The target is a response regulator receiver domain-containing protein from Hyphomicrobiales bacteria. The site is a mostly helical patch where hydrophobic side chains lie beside acidic ones.

Target sequence: MVGGARGCKVLVVDDESLVVMLIEDMLGELGHEMTASAAHLDRALELARNHEFDLAILEINLAGKSIHPVARALKDRNIAFVFASGYDSSDILSEFEDTPIVGKPFEIERLAEAISRALSMNGRAI

The starting binder, a nanobody: DVQLQESGGGLVQAGGSLRLSCAASGSLSSMISKGWWRQAPGKEREFVARIFLEDTTYLADSVKGRFTISIDSAENTLALQMNRLKPEDTAVYYCFARNRNKYWGQGTQVTVSS

Predicted complex (target, then binder):
Amino acid sequence: MVGGARGCKVLVVDDESLVVMLIEDMLGELGHEMTASAAHLDRALELARNHEFDLAILEINLAGKSIHPVARALKDRNIAFVFASGYDSSDILSEFEDTPIVGKPFEIERLAEAISRALSMNGRAI
Amino acid sequence: DVQLQESGGGLVQAGGSLRLSCAASGSLSSMISKGWWRQAPGKEREFVARIFLEDTTYLADSVKGRFTISIDSAENTLALQMNRLKPEDTAVYYCFARNRNKYWGQGTQVTVSS
Repeated sequence: MVGGARGCKVLVVDDESLVVMLIEDMLGELGHEMTASAAHLDRALELARNHEFDLAILEINLAGKSIHPVARALKDRNIAFVFASGYDSSDILSEFEDTPIVGKPFEIERLAEAISRALSMNGRAI
Repeated sequence: DVQLQESGGGLVQAGGSLRLSCAASGSLSSMISKGWWRQAPGKEREFVARIFLEDTTYLADSVKGRFTISIDSAENTLALQMNRLKPEDTAVYYCFARNRNKYWGQGTQVTVSS
């Protein structure tokens, strides 16, 4: 971990529990901590609006529903986030076209790069 | 409830090798993730290596090319082969495994002398 960065508290939103466990392990290996997770849109929205965290990792298609309401809530709170995507291309609204995307299956280096980029964009200046 | 017990630690000269072993009371093959972390004096515990599911392996940059992680399903042990050891590898090494619950061993001391 380089230069003054502290570990992030992370919300993970994904409907596949095995994927959530992998992301949690990778976050720990990177010095971060998953402090909340959600598998369904209603819970994800509640957390996005009310829970204390530094970053979110959001599956774009959450059990057949769009993640965009959650992304909007986070943007309104000025909280950094990254999209997670499967093999297929995803429909991402133009307002989120600059949001980092990590493709599945995840590689830890790509996750780290996406997190770094999301935090940098949110803070404007590093 | 899974109990993990490390063995194979000890004193070794720089450039030498050690093989750590972790015996488990439950099936390691059925665990989602299993691996090794270490803690040097005065430092926080840091990641060394893990296997996710059956074969997805990841090693920390500081040990890539020198360490190898493996599972022996017949013996139900997790192994860490450590080659070309350096003094900075000196630490207590902990076995780790998880499904929904996380399990840690008691640790084994590795000391690398110059």

Numbering runs sequentially along each chain, not by an antibody scheme. Every structure and outcome here is a computed view of the interface, not a lab result.

Initially, the binder's I32 (CDR1), F52 (CDR2), R98 and R100 (CDR3) cover the target's hydrophobic L18, M21 and L22. Binder R50, R98 and K102 form salt bridges along target E24, D25 and E29. Each mutant is compared with the parent sequence, the best design so far.

Q: Is my colleague right that I32Y, N99D and R100G weaken binding?

A: Yes, predicted binding is far worse. Binder I32 rested against target L18 and M21, and R100 against that same methionine; the mutant has no reliable placement. Tyrosine may crowd the patch while glycine loosens CDR3, but their effects cannot be separated.

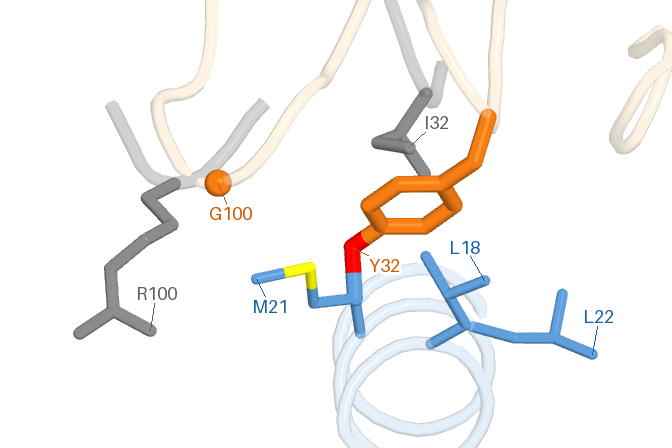
I32Y and R100G, with old side chains gray, new ones orange, and target L18, M21 and L22 blue. The close-ups each come from a single predicted structure, whose polar contacts are dashed; the text follows the consensus of the predictions, so the two can differ.

Q: Would you expect I32V, Y58V and R100V to destabilise the complex?

A: No, it is likely stabilised. Binder V32 still meets target L18 and M21, while V58 only grazes target E29 and I108, and V100 target M21. Lighter contact doesn't explain the gain, though compact side chains may fit more easily. This becomes the parent sequence.

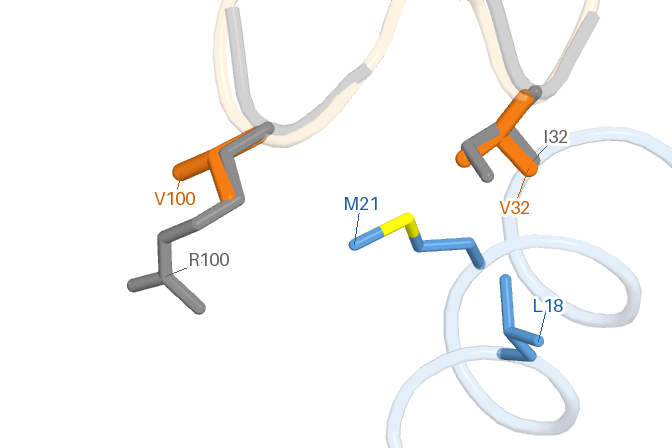
I32V and R100V beside target L18 and M21.

Q: How would the binder fare with M31F, V32I, N99D and V100L?

A: Likely far worse than the parent sequence. Binder I32 keeps valine's partners, L100 gains packing against target M21, and positions 31 and 99 remain peripheral. The contacts don't explain the loss.

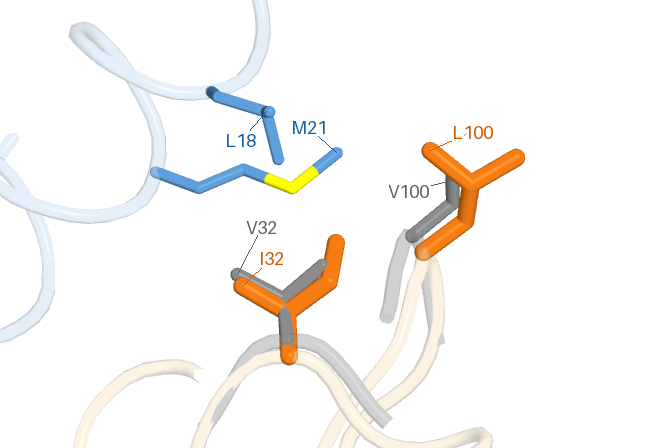
V32I and V100L beside target L18 and M21.

Q: Would I regret ordering K34M, T56N, T57I and N99D?

A: No, predicted binding improves. Binder N56 now brushes target L22 and F106, and the unchanged F52 gains packing against target M21. Binder M34 and I57 make no lasting contact, and D99 still only skims target M21. The loops may settle more favorably, but no single substitution can take credit. All four enter the parent sequence.

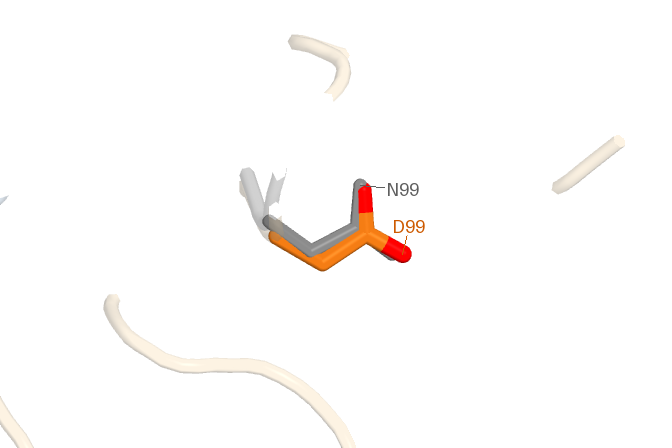
N99D, with no target residue close enough to draw.

Q: Do F52M, R98N and K102R strengthen the binder's hold?

A: No, predicted binding is far weaker. Binder F52 lay against target M21 and L22, while R98 paired with target E24 and D25. No convincing pose remains, perhaps partly because short, neutral asparagine cannot replace those salt bridges.

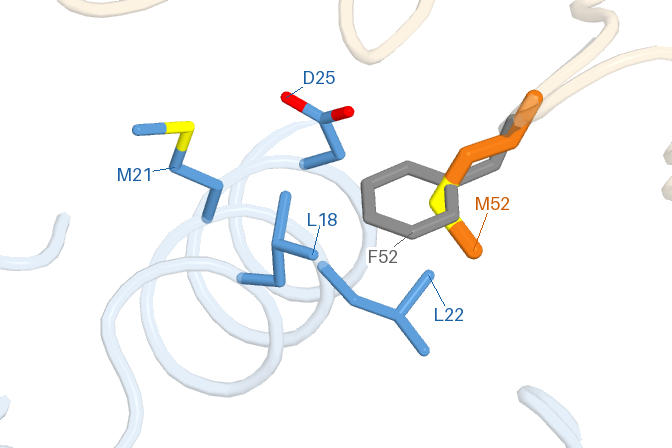
F52M laid onto the parent's pose, near target M21 and L22.

Q: My colleague thinks N56T, D99N and V100R hurt binding. Do you agree?

A: Yes, the predicted loss is large. These restore starting residues, yet the mutant cannot be placed reliably. In the parent sequence V100 now nestles against target M21, where charged arginine may fit less well; positions 56 and 99 made only glancing contact.

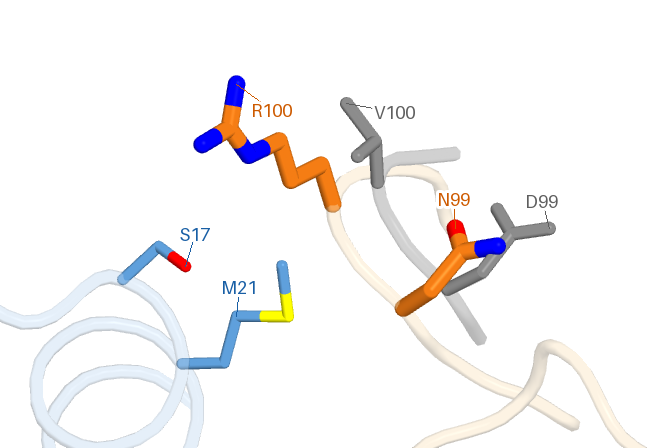
V100R and D99N on the parent's pose, near target S17 and M21.

Q: Should N56T, V58Y, D99N and V100R destabilise the complex?

A: Yes, it is likely much less stable. The binder adopts a different pose: T56 hydrogen-bonds to the target backbone at S37, Y58 does so at D14 and A38, and R100 pairs with target E33. New contacts elsewhere need not mean a better interface.

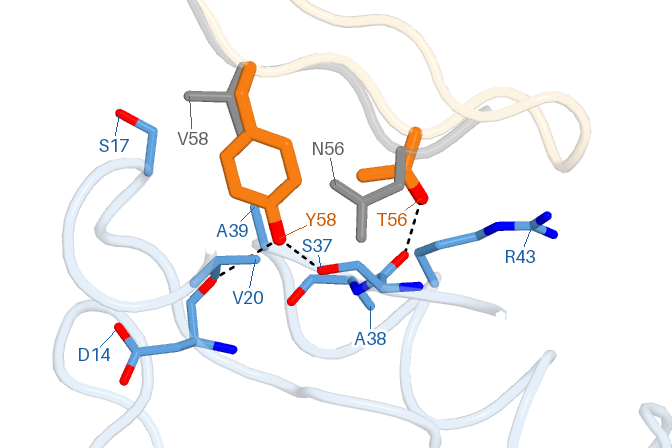
V58Y and N56T, with the old binder laid onto the new pose, near target D14, S37 and A38.

Q: Were the binder to carry F52M, L53W, R98A and D99E, how would it fare?

A: Likely far worse, with no clear pose. Alanine cannot reproduce binder R98's salt bridges, and methionine lacks F52's flat ring. Tryptophan also adds bulk where L53 only grazed target L18.

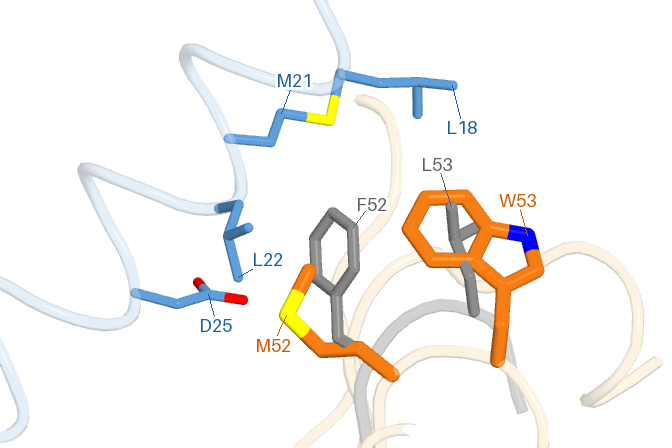
F52M and L53W on the parent's pose, near target L18, M21 and L22.

Q: Is F52V, N56W, V58I and K102R an order I'd regret?

A: Probably; predicted binding drops sharply, and the placement is uncertain. Valine may be too short to cover target M21 and L22 as F52 did, while tryptophan may crowd target L22 and F106.

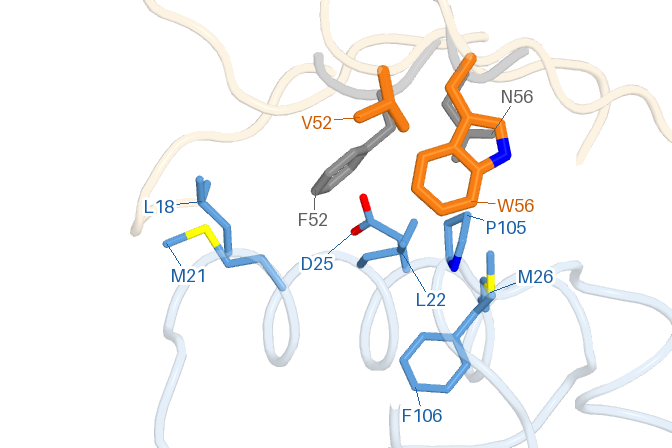
N56W and F52V on the parent's pose, near target M21, L22 and F106.

Q: Do R98M, V100A and K102Y tighten the grip?

A: No, the modelled grip is far weaker, without a settled pose. CDR3 loses the positive charges facing target E24 and D25, a plausible cause, and alanine offers target M21 less surface than valine.

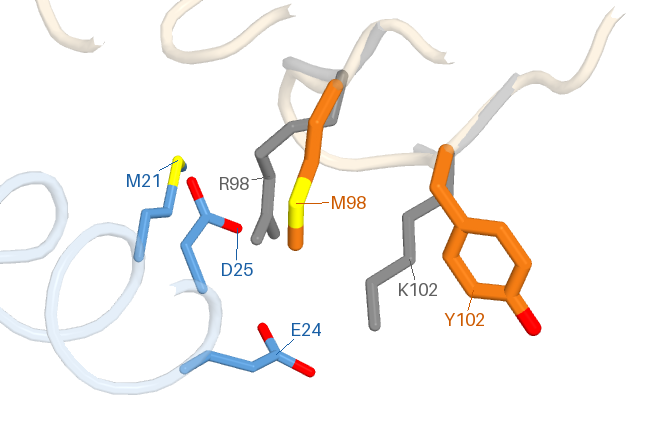
R98M and K102Y on the parent's pose, near target M21, E24 and D25.

Q: Is it true, as my colleague thinks, that N56F, V58H, R98L and K102H impair binding?

A: Yes, predicted binding is far poorer, and no dependable pose emerges. Leucine and mostly neutral histidine seem poor partners for target E24 and D25. Binder V58, which sat against target I108, also gives way to something more polar.

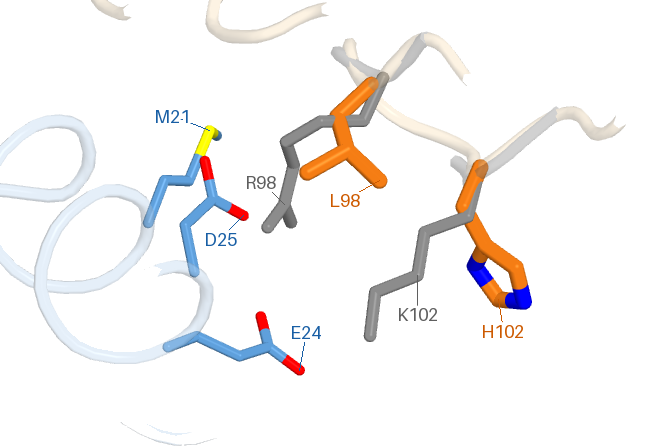
R98L and K102H on the parent's pose, near target M21, E24 and D25.

Q: Would you expect R50S, L53R, N56S and D99N to destabilise the complex?

A: Yes, it is likely greatly destabilised, with its geometry unresolved. Serine cannot keep binder R50's salt bridge to target E29. The other replaced residues touched the target lightly, but may contribute too.

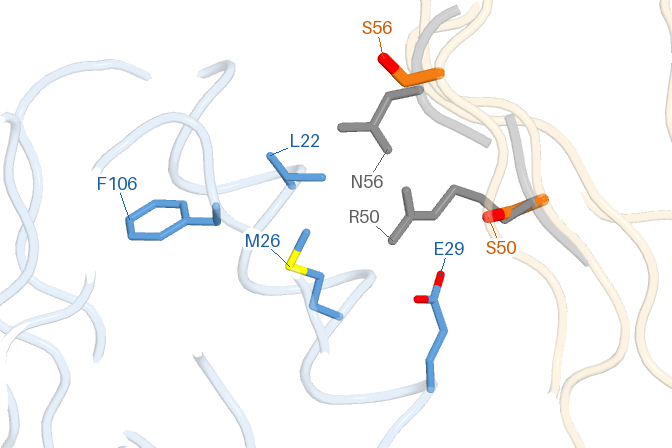
R50S and N56S on the parent's pose, near target L22, E29 and F106.

Q: How would a mutant carrying M31A, M34K and D99N compare?

A: Likely far worse, with no trustworthy pose. Neither binder methionine held a lasting target contact, and D99 only skimmed target M21. Direct contacts don't account for this; altered loop shape might.

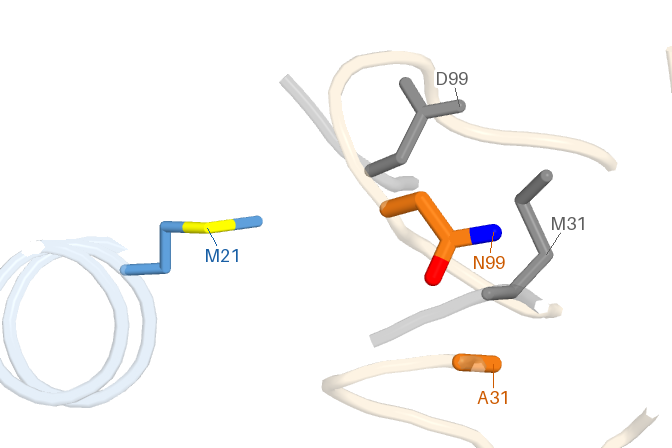
D99N and M31A, with target M21.

Q: Would I be sorry to order F52L, D99F and K102H?

A: Probably; computed binding is much worse and the pose unclear. Histidine is unlikely to keep binder K102's salt bridge with target E24, and leucine may cover target M21 and L22 less well than phenylalanine.

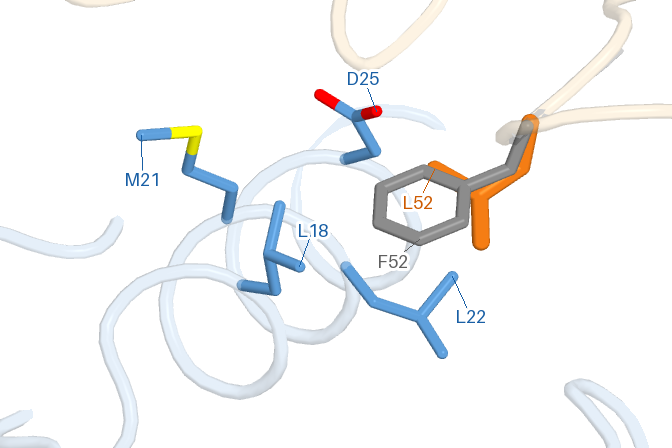
F52L on the parent's pose, near target M21 and L22.

Q: Do S33T, R50L, F52T and L53F strengthen binding?

A: No, binding is predicted to be far weaker, without a definite pose. Leucine removes the charge facing target E29, and position 52 loses its ring. Threonine could in principle preserve binder S33's hydrogen bond to target D25.

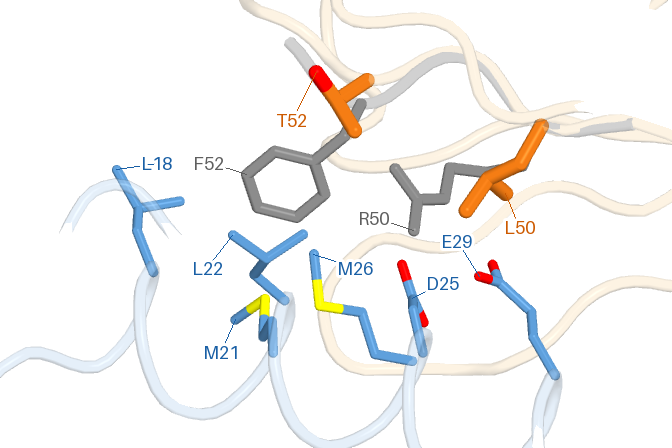
R50L and F52T on the parent's pose, near target M21, L22 and E29.

Q: My colleague expects poorer binding from F52L, R98V and V100I. Is that fair?

A: Yes, predicted binding is far poorer, with no firm placement. All the new side chains are hydrophobic, which could suit target M21, but none can pair with target E24 and D25 as binder R98 did.

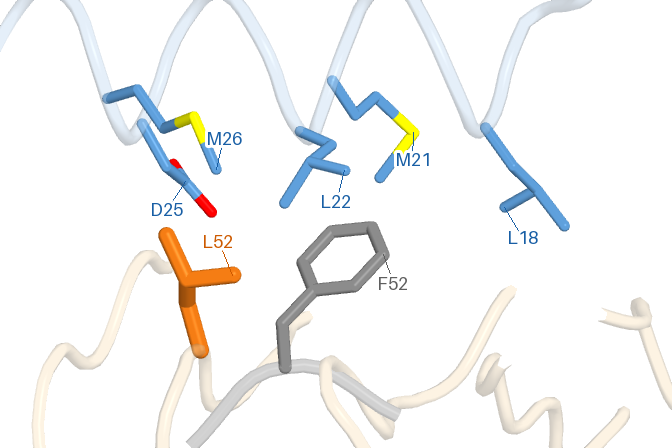
F52L beside target M21, L22 and D25.

Q: Would F52K, L53W and R98K destabilise the complex?

A: Yes, likely severely, leaving the pose in doubt. Lysine at 52 brings charge to the target's hydrophobic M21 and L22. At 98 it keeps the charge, but may not span neighbouring acids as arginine's forked tip does.

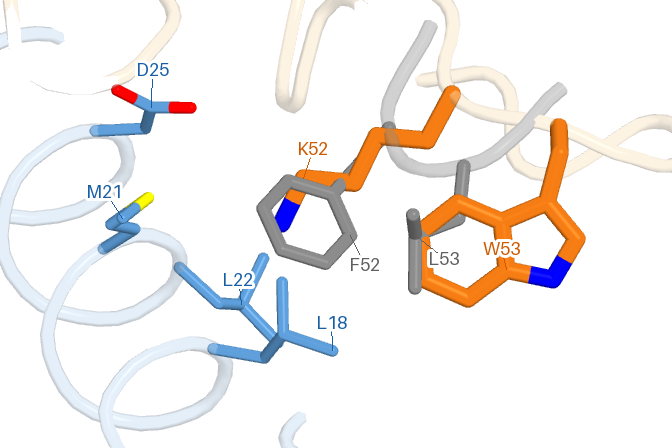
F52K and L53W on the parent's pose, near target L18, M21 and L22.

Q: Were the binder to carry V32I, N56T, V58Y and V100G, how would it do?

A: Likely far worse, with no reliable pose. Glycine removes binder V100's packing against target M21, and the larger residues at 32 and 58 may fit less comfortably than valine.

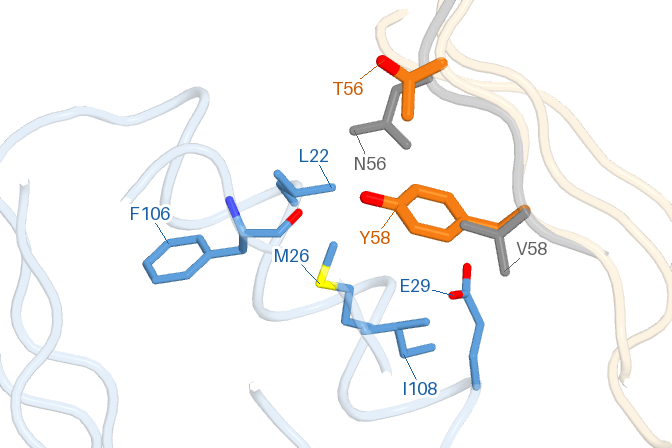
V58Y and N56T on the parent's pose, near target E29, F106 and I108.

The best design is the fourth mutant, carrying I32V, K34M, T56N, T57I, Y58V, N99D and R100V. It is predicted to bind far better than the starting nanobody, with a confidently modelled interface.

Final sequence: DVQLQESGGGLVQAGGSLRLSCAASGSLSSMVSMGWWRQAPGKEREFVARIFLEDNIVLADSVKGRFTISIDSAENTLALQMNRLKPEDTAVYYCFARDVNKYWGQGTQVTVSS

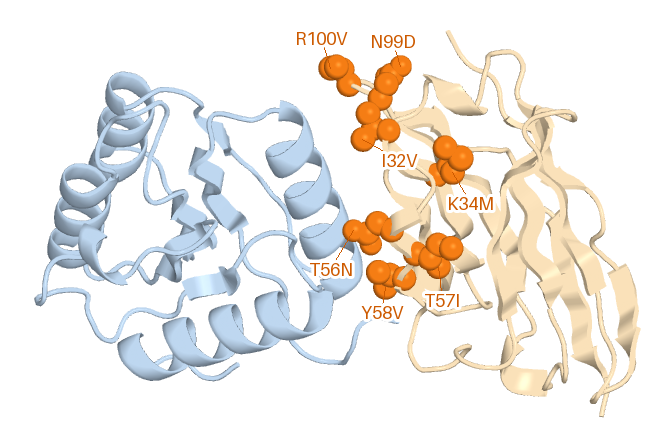
The final complex, with the target pale blue, the binder pale orange and side chains that differ from the start as orange spheres.

Against this target, the predictions favor hydrophobic packing bordered by positive charge. Binder F52 lays an aromatic ring on target M21 and L22. Compact valines surround it: V32 on target L18 and M21, V100 on target M21, and V58 on target I108. The binder's framework adds aromatic support, with W37 against target G28 and E29, and F47 also against that glutamate.

The target's acids call for basic or hydrogen-bonding partners. Binder R98 pairs with target E24 and D25, K102 with E24, R50 with E29, and K64 with E109, while binder S33 hydrogen-bonds to target D25. The predictions also favor keeping binder M34, N56, I57 and D99 as a set, despite their scant contact.

They disfavor replacing binder F52, stripping charge from positions 50, 98 or 102, and enlarging the valines. Because every mutant combines several substitutions, these preferences are inferred from groups of changes, not established one residue at a time.